Client: The target is an HD domain-containing protein from Bacillota: MDRDLLVSGAILHDIGKIEEYNIGTDIDFTDEGRLLGHIILGVRLLEKYINKRPDFPEELRIKLLHMVVSHHGRYEWQSPKRPKFLEAAILHYLDLIDAEVDIFSSAVESRENPDDHWTSWVKGLERYIFCK

The starting minibinder is: SKRRKVMAILNFASRLLAVVRSMASRMDPSDAKGIKRKIMAEKLFQEFKSIRSEIKAAGDDEKKLKKIAKKLSKLIDKMPELNLDLLAQ

Consultant: All structures and binding changes discussed here are computed predictions, with nothing measured in the lab.

Client: What does N83->V do in the binder's third helix?

Consultant: It scores below the starting design, which remains the baseline. N83 hydrogen-bonds to the target's S8, while valine cannot and rests against the target's L12 instead. Binder D77 also loses its hydrogen bond to target Y49, and binder L87 leaves target L5. The new nonpolar contact apparently does not cover these losses.

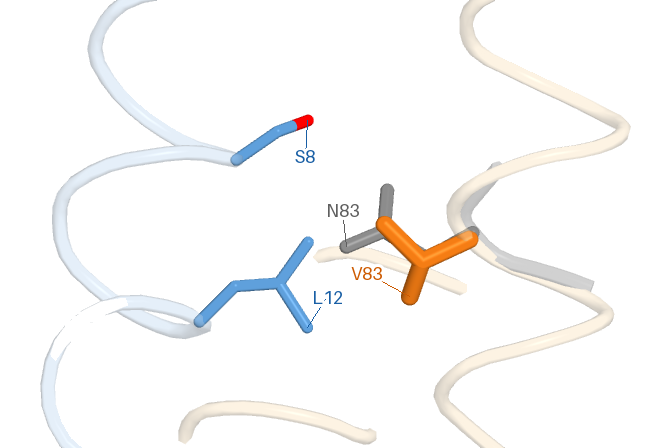
Close-up of N83->V with target S8 and L12, showing the old side chain in gray, the new one in orange and target residues in blue. In every panel, a dashed line is a polar contact in that particular model; the discussion ignores those that don't recur across predictions.

Client: And next door, L82->M?

Consultant: That comes out behind in the prediction. Neither side chain keeps a steady hold on the target, and the only gain is binder K66 touching target I27, so the contacts do not explain the drop.

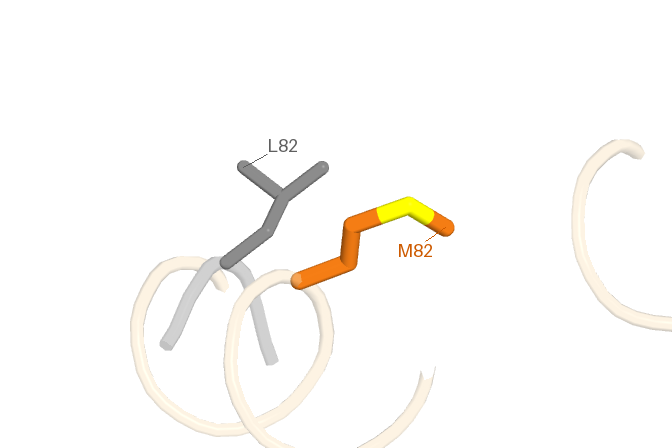
Close-up of L82->M, with no target residue near enough to draw.

Client: What about K66->Q together with I76->A, both in helix 3?

Consultant: The pair scores far below the baseline, and the binder can no longer be placed with confidence. K66 lay against the target's T25 and formed a salt bridge with its D26, while I76 only grazed its Y49. Losing the charge or weakening the binder's own packing could be responsible, but this trial cannot separate the two.

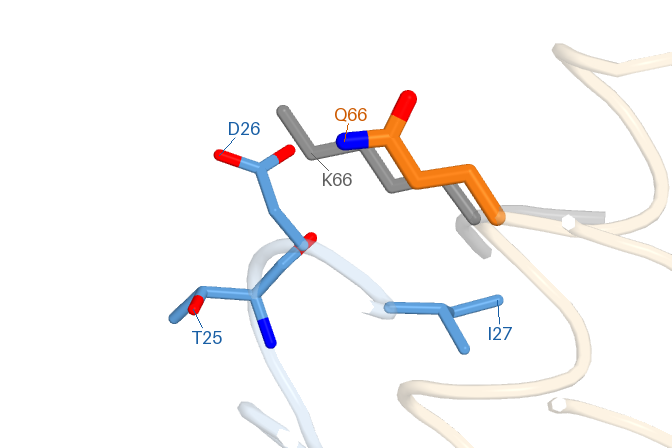
Close-up of K66->Q laid onto the earlier design's pose, with target T25, D26 and I27.

Client: How does M23->G fare in helix 1?

Consultant: It falls far behind, with no reliable predicted placement. M23 rested against the target's D4. Glycine removes that side chain and also favors helix formation poorly, so both the contact and the helix may suffer.

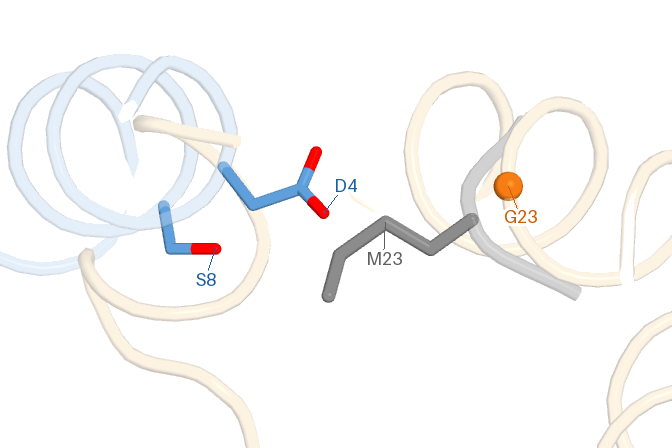
Close-up of M23->G laid onto the earlier design's pose, with target D4 and S8.

Client: What happens with A88->F, near the end of helix 3?

Consultant: The prediction puts it below the baseline. Alanine sits against the target's F56 and P57, whereas phenylalanine meets its L12, L46, Y49 and I50, with a backbone hydrogen bond to its R53. Binder K2 gains a salt bridge to target D26, but binder K5 loses one to target D28, and binder L87 leaves target L5. The ring seems to find its new partners by shifting the fit.

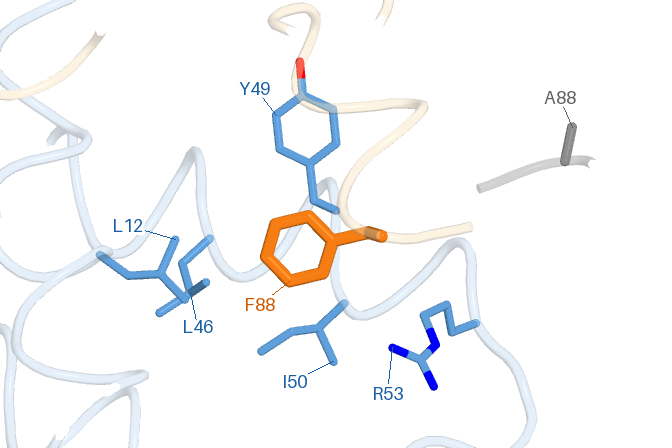
Close-up of A88->F with the old binder laid onto the new pose, showing target L12, L46, Y49, I50 and R53.

Client: Suppose F12->L in helix 1 is combined with E81->H in helix 3?

Consultant: They score level with the baseline and are not kept. F12 covers the target's I11, D14, I15 and I18, of which leucine retains just D14. Histidine gives up E81's salt bridges to target K52 and R53, but touches both, stays against target Y49 and hydrogen-bonds to R53. Either both mutations are tolerated or their effects cancel.

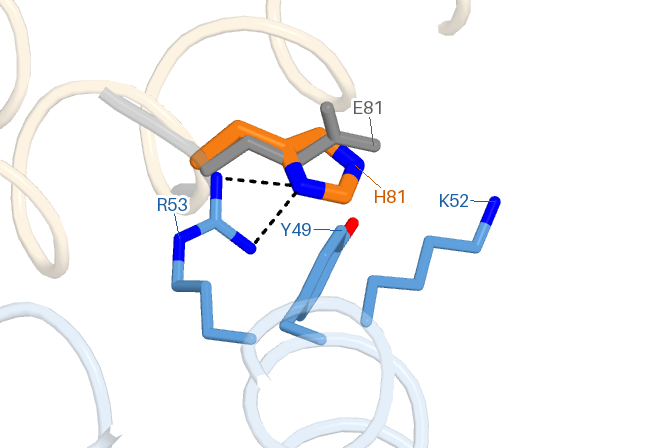
Close-up of E81->H with target Y49, K52 and R53.

Client: And F12->L with L82->F?

Consultant: This combination comes out behind. The binder's new L12 now touches target I15 and I18, binder F82 finds no steady partner, and binder K5 loses its salt bridge to target D28. Since L82->M also scores lower and the other F12->L pairing does not, I suspect position 82, though this trial does not isolate it.

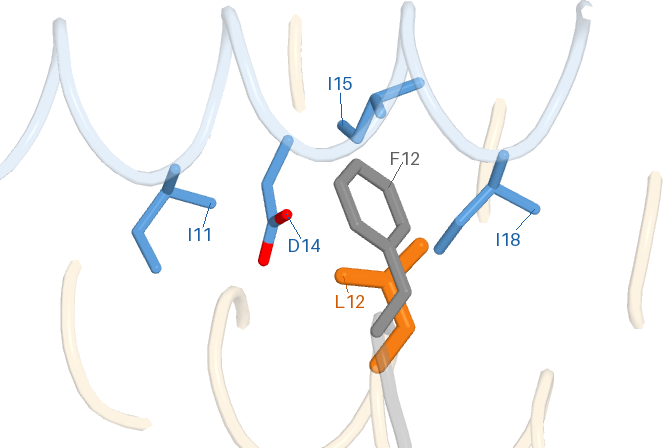
Close-up of F12->L with target I11, D14, I15 and I18.

Client: What does D77->N do in helix 3?

Consultant: It scores below the baseline. Both side chains hydrogen-bond to the target's Y49, so no lost contact accounts for it. Charged aspartate may simply accept the tyrosine's hydrogen bond better than a neutral amide does.

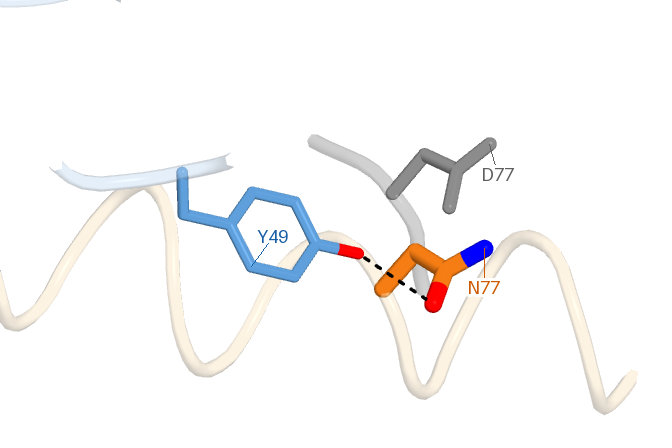
Close-up of D77->N with target Y49.

Client: How about K5->R in helix 1 with N83->L?

Consultant: Together they come out ahead in the prediction and become the baseline. Arginine keeps lysine's salt bridge to target D28 and contact with target I27, leaves target Y21, and adds a hydrogen bond to I27's backbone. Leucine trades the hydrogen bond to target S8 for packing against both S8 and target L12. Binder L87 moves from target L5 to S8, and binder V6 leaves I27. Leucine's longer reach may fill a space that valine could not, but this trial alone cannot assign the credit.

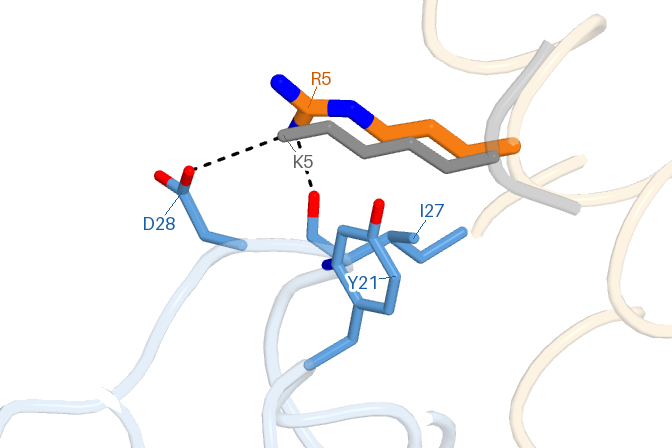
Close-up of K5->R with target Y21, I27 and D28.

Client: On that baseline, what does P80->V do?

Consultant: It scores above it and is carried forward. Proline touches the target's I15 and Y49, while valine keeps Y49 and swaps I15 for target L12, which binder L83 also touches. That plausibly consolidates a hydrophobic patch. Valine also restores a backbone NH, which may steady helix 3.

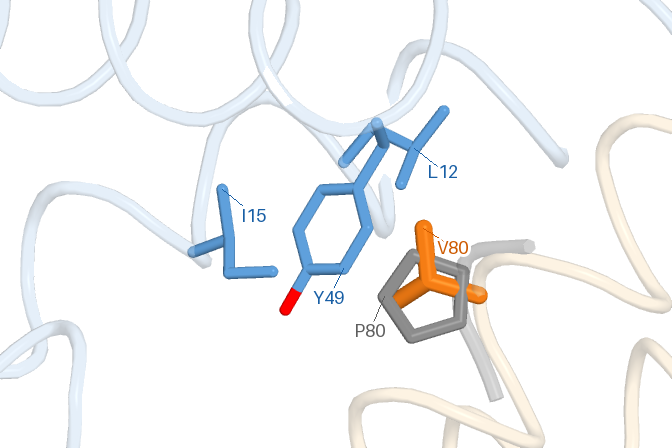
Close-up of P80->V with target L12, I15 and Y49.

Client: What about I35->A in helix 2?

Consultant: The prediction is essentially unchanged, so I35 stays. Neither residue makes lasting contact with the target, which fits the lack of effect.

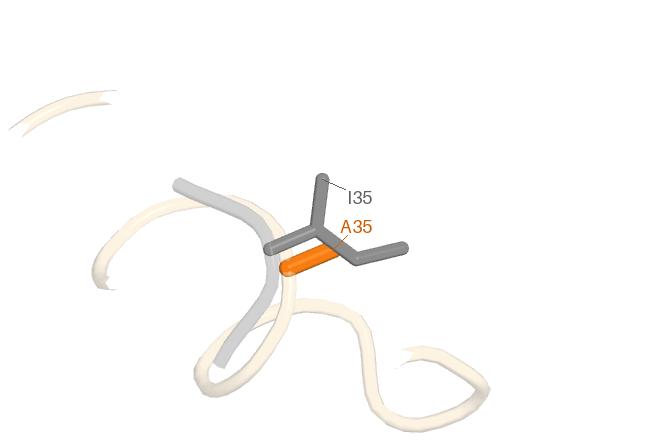
Close-up of I35->A, with no target residue near enough to draw.

Client: And V19->I in helix 1?

Consultant: It ties with the baseline and is set aside. Valine touches the target's V7, and isoleucine reaches its I11 too. Binder F12 and L16 already cover I11, so the extra contact may add little.

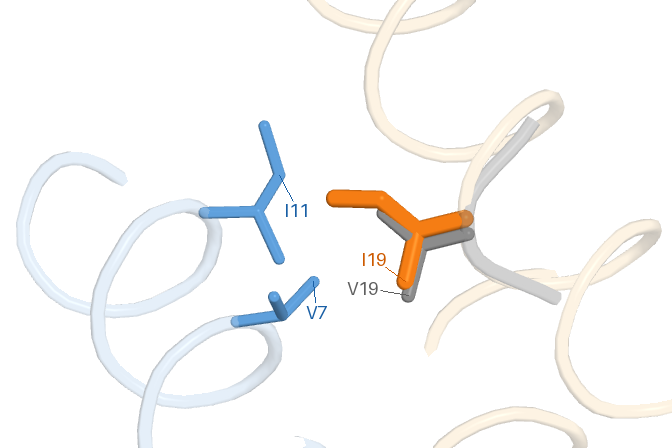
Close-up of V19->I with target V7 and I11.

Client: What comes of K66->Y with E81->D?

Consultant: They score about even, leaving the baseline as it is. K66 by now only brushes target T25, whereas tyrosine lies against T25 and target G24 and hydrogen-bonds to G24's backbone. Aspartate keeps E81's salt bridge to target K52 and adds a salt bridge and backbone hydrogen bond to target R53. The added contacts bring no net predicted gain.

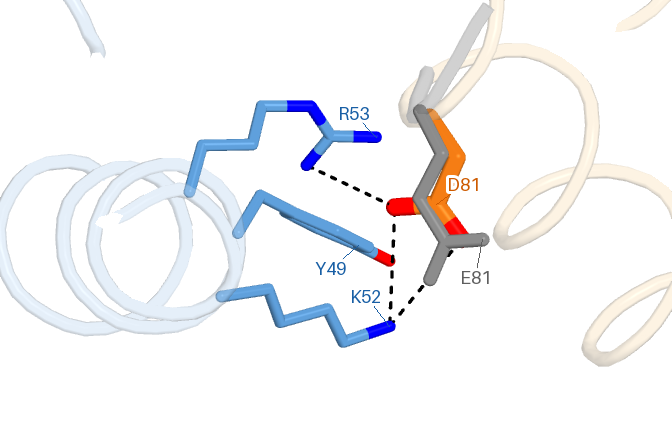
Close-up of E81->D with target Y49, K52 and R53.

Client: How does S73->G do in helix 3?

Consultant: It comes out neither ahead nor behind, and serine stays. S73 hydrogen-bonds to the target's N22 and touches its I23, and glycine loses both. These contacts with a target loop appear dispensable.

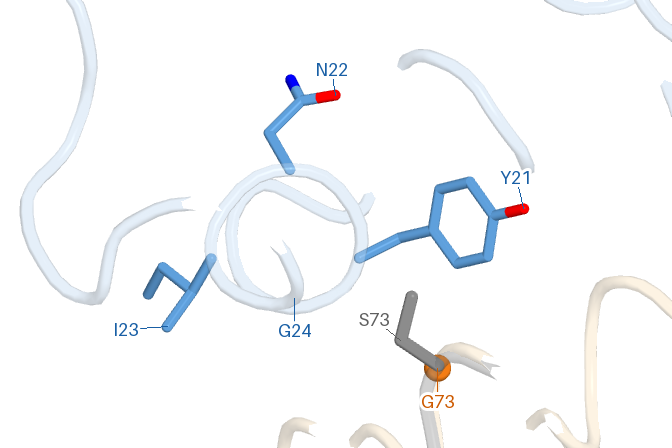
Close-up of S73->G with target Y21, N22, I23 and G24.

Client: What if R5->K restores the original lysine?

Consultant: It scores about the same, and R5 is retained. Lysine lacks the hydrogen bond to target I27's backbone, but leans on I27 and forms a salt bridge with target D28. This suggests that N83->L supplied most of the earlier pair's gain.

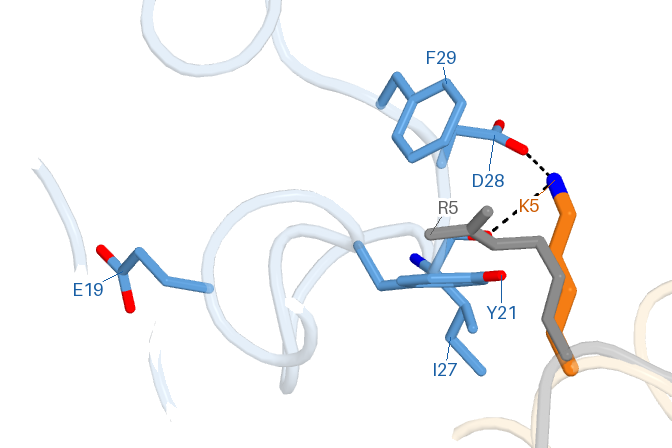
Close-up of R5->K with target E19, Y21, I27, D28 and F29.

Client: And A69->R with A88->Y, both in helix 3?

Consultant: The pair is on a par with the baseline and is not adopted. Position 69 goes from skimming target I23 and I27 to skimming target N22 and G24. Tyrosine keeps alanine's contacts with target F56 and P57 and extends to target R53 and D55. A ring can apparently fit here, although the baseline and accompanying mutation both differ from the phenylalanine trial.

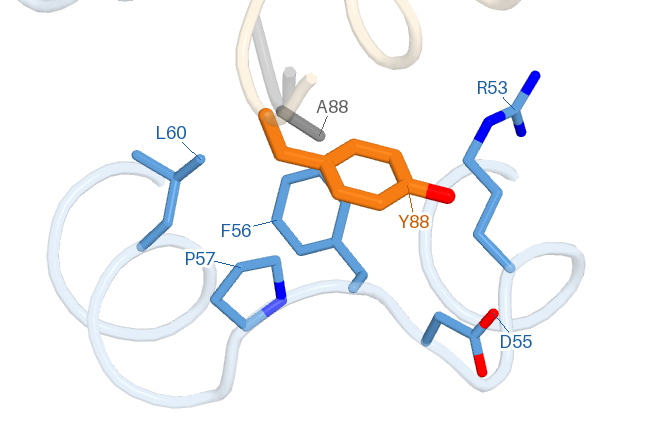
Close-up of A88->Y with target R53, D55, F56, P57 and L60.

Client: What does L16->T do in helix 1?

Consultant: It leaves the prediction about level, so leucine remains. Threonine still touches the target's I11, perhaps because its methyl group offers enough nonpolar surface.

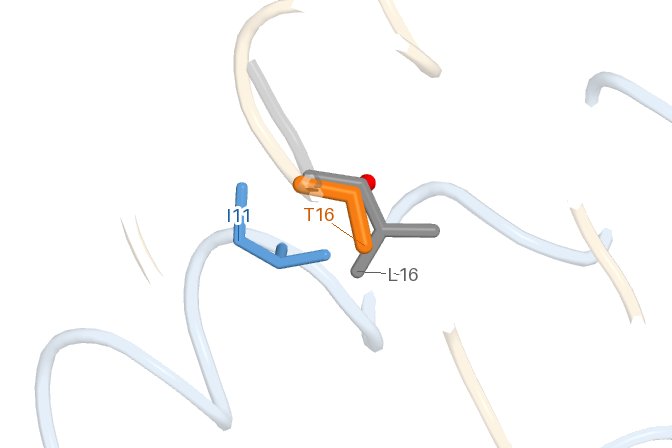
Close-up of L16->T with target I11.

Client: Which design is best overall?

Consultant: The one carrying K5->R, P80->V and N83->L, which scores far above the start and has a confidently predicted interface: SKRRRVMAILNFASRLLAVVRSMASRMDPSDAKGIKRKIMAEKLFQEFKSIRSEIKAAGDDEKKLKKIAKKLSKLIDKMVELLLDLLAQ

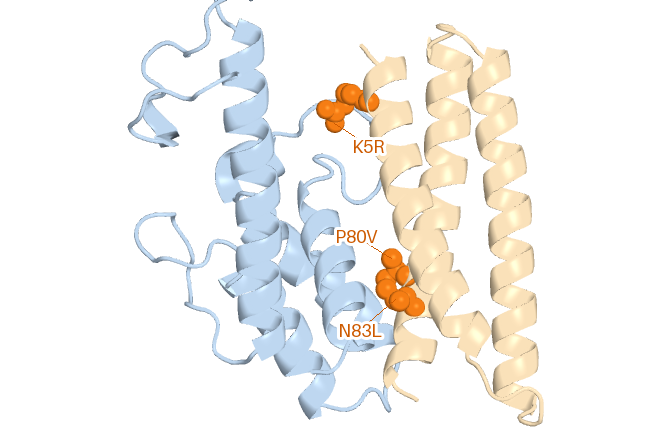
The final complex, with the target in pale blue, the binder in pale orange and side chains that differ from the start as orange spheres.

Client: What does this target want from a binder?

Consultant: The predictions favor nonpolar packing from helix 3: binder V80 and L83 around target L12, binder L84 against target Y49, I50 and F56, and binder L87 against target L60 and L64. Helix 1 adds nonpolar side chains at 9, 12, 16 and 19 along target V7, I11, I15, I18 and I23, with some latitude in size, and M23 against target D4.

Around these, the modelled interface pairs arginine or lysine at binder position 5 with target D28, binder R26 with target D4, and binder E81 and D85 with target K52 and R53. The predictions also favor keeping binder D77 for target Y49, and binder L82 despite its lack of steady contact. They disfavor glycine at 23, valine at 83, phenylalanine at 88, and K66->Q combined with I76->A. Extra contacts at the edges of the interface bring no clear predicted benefit.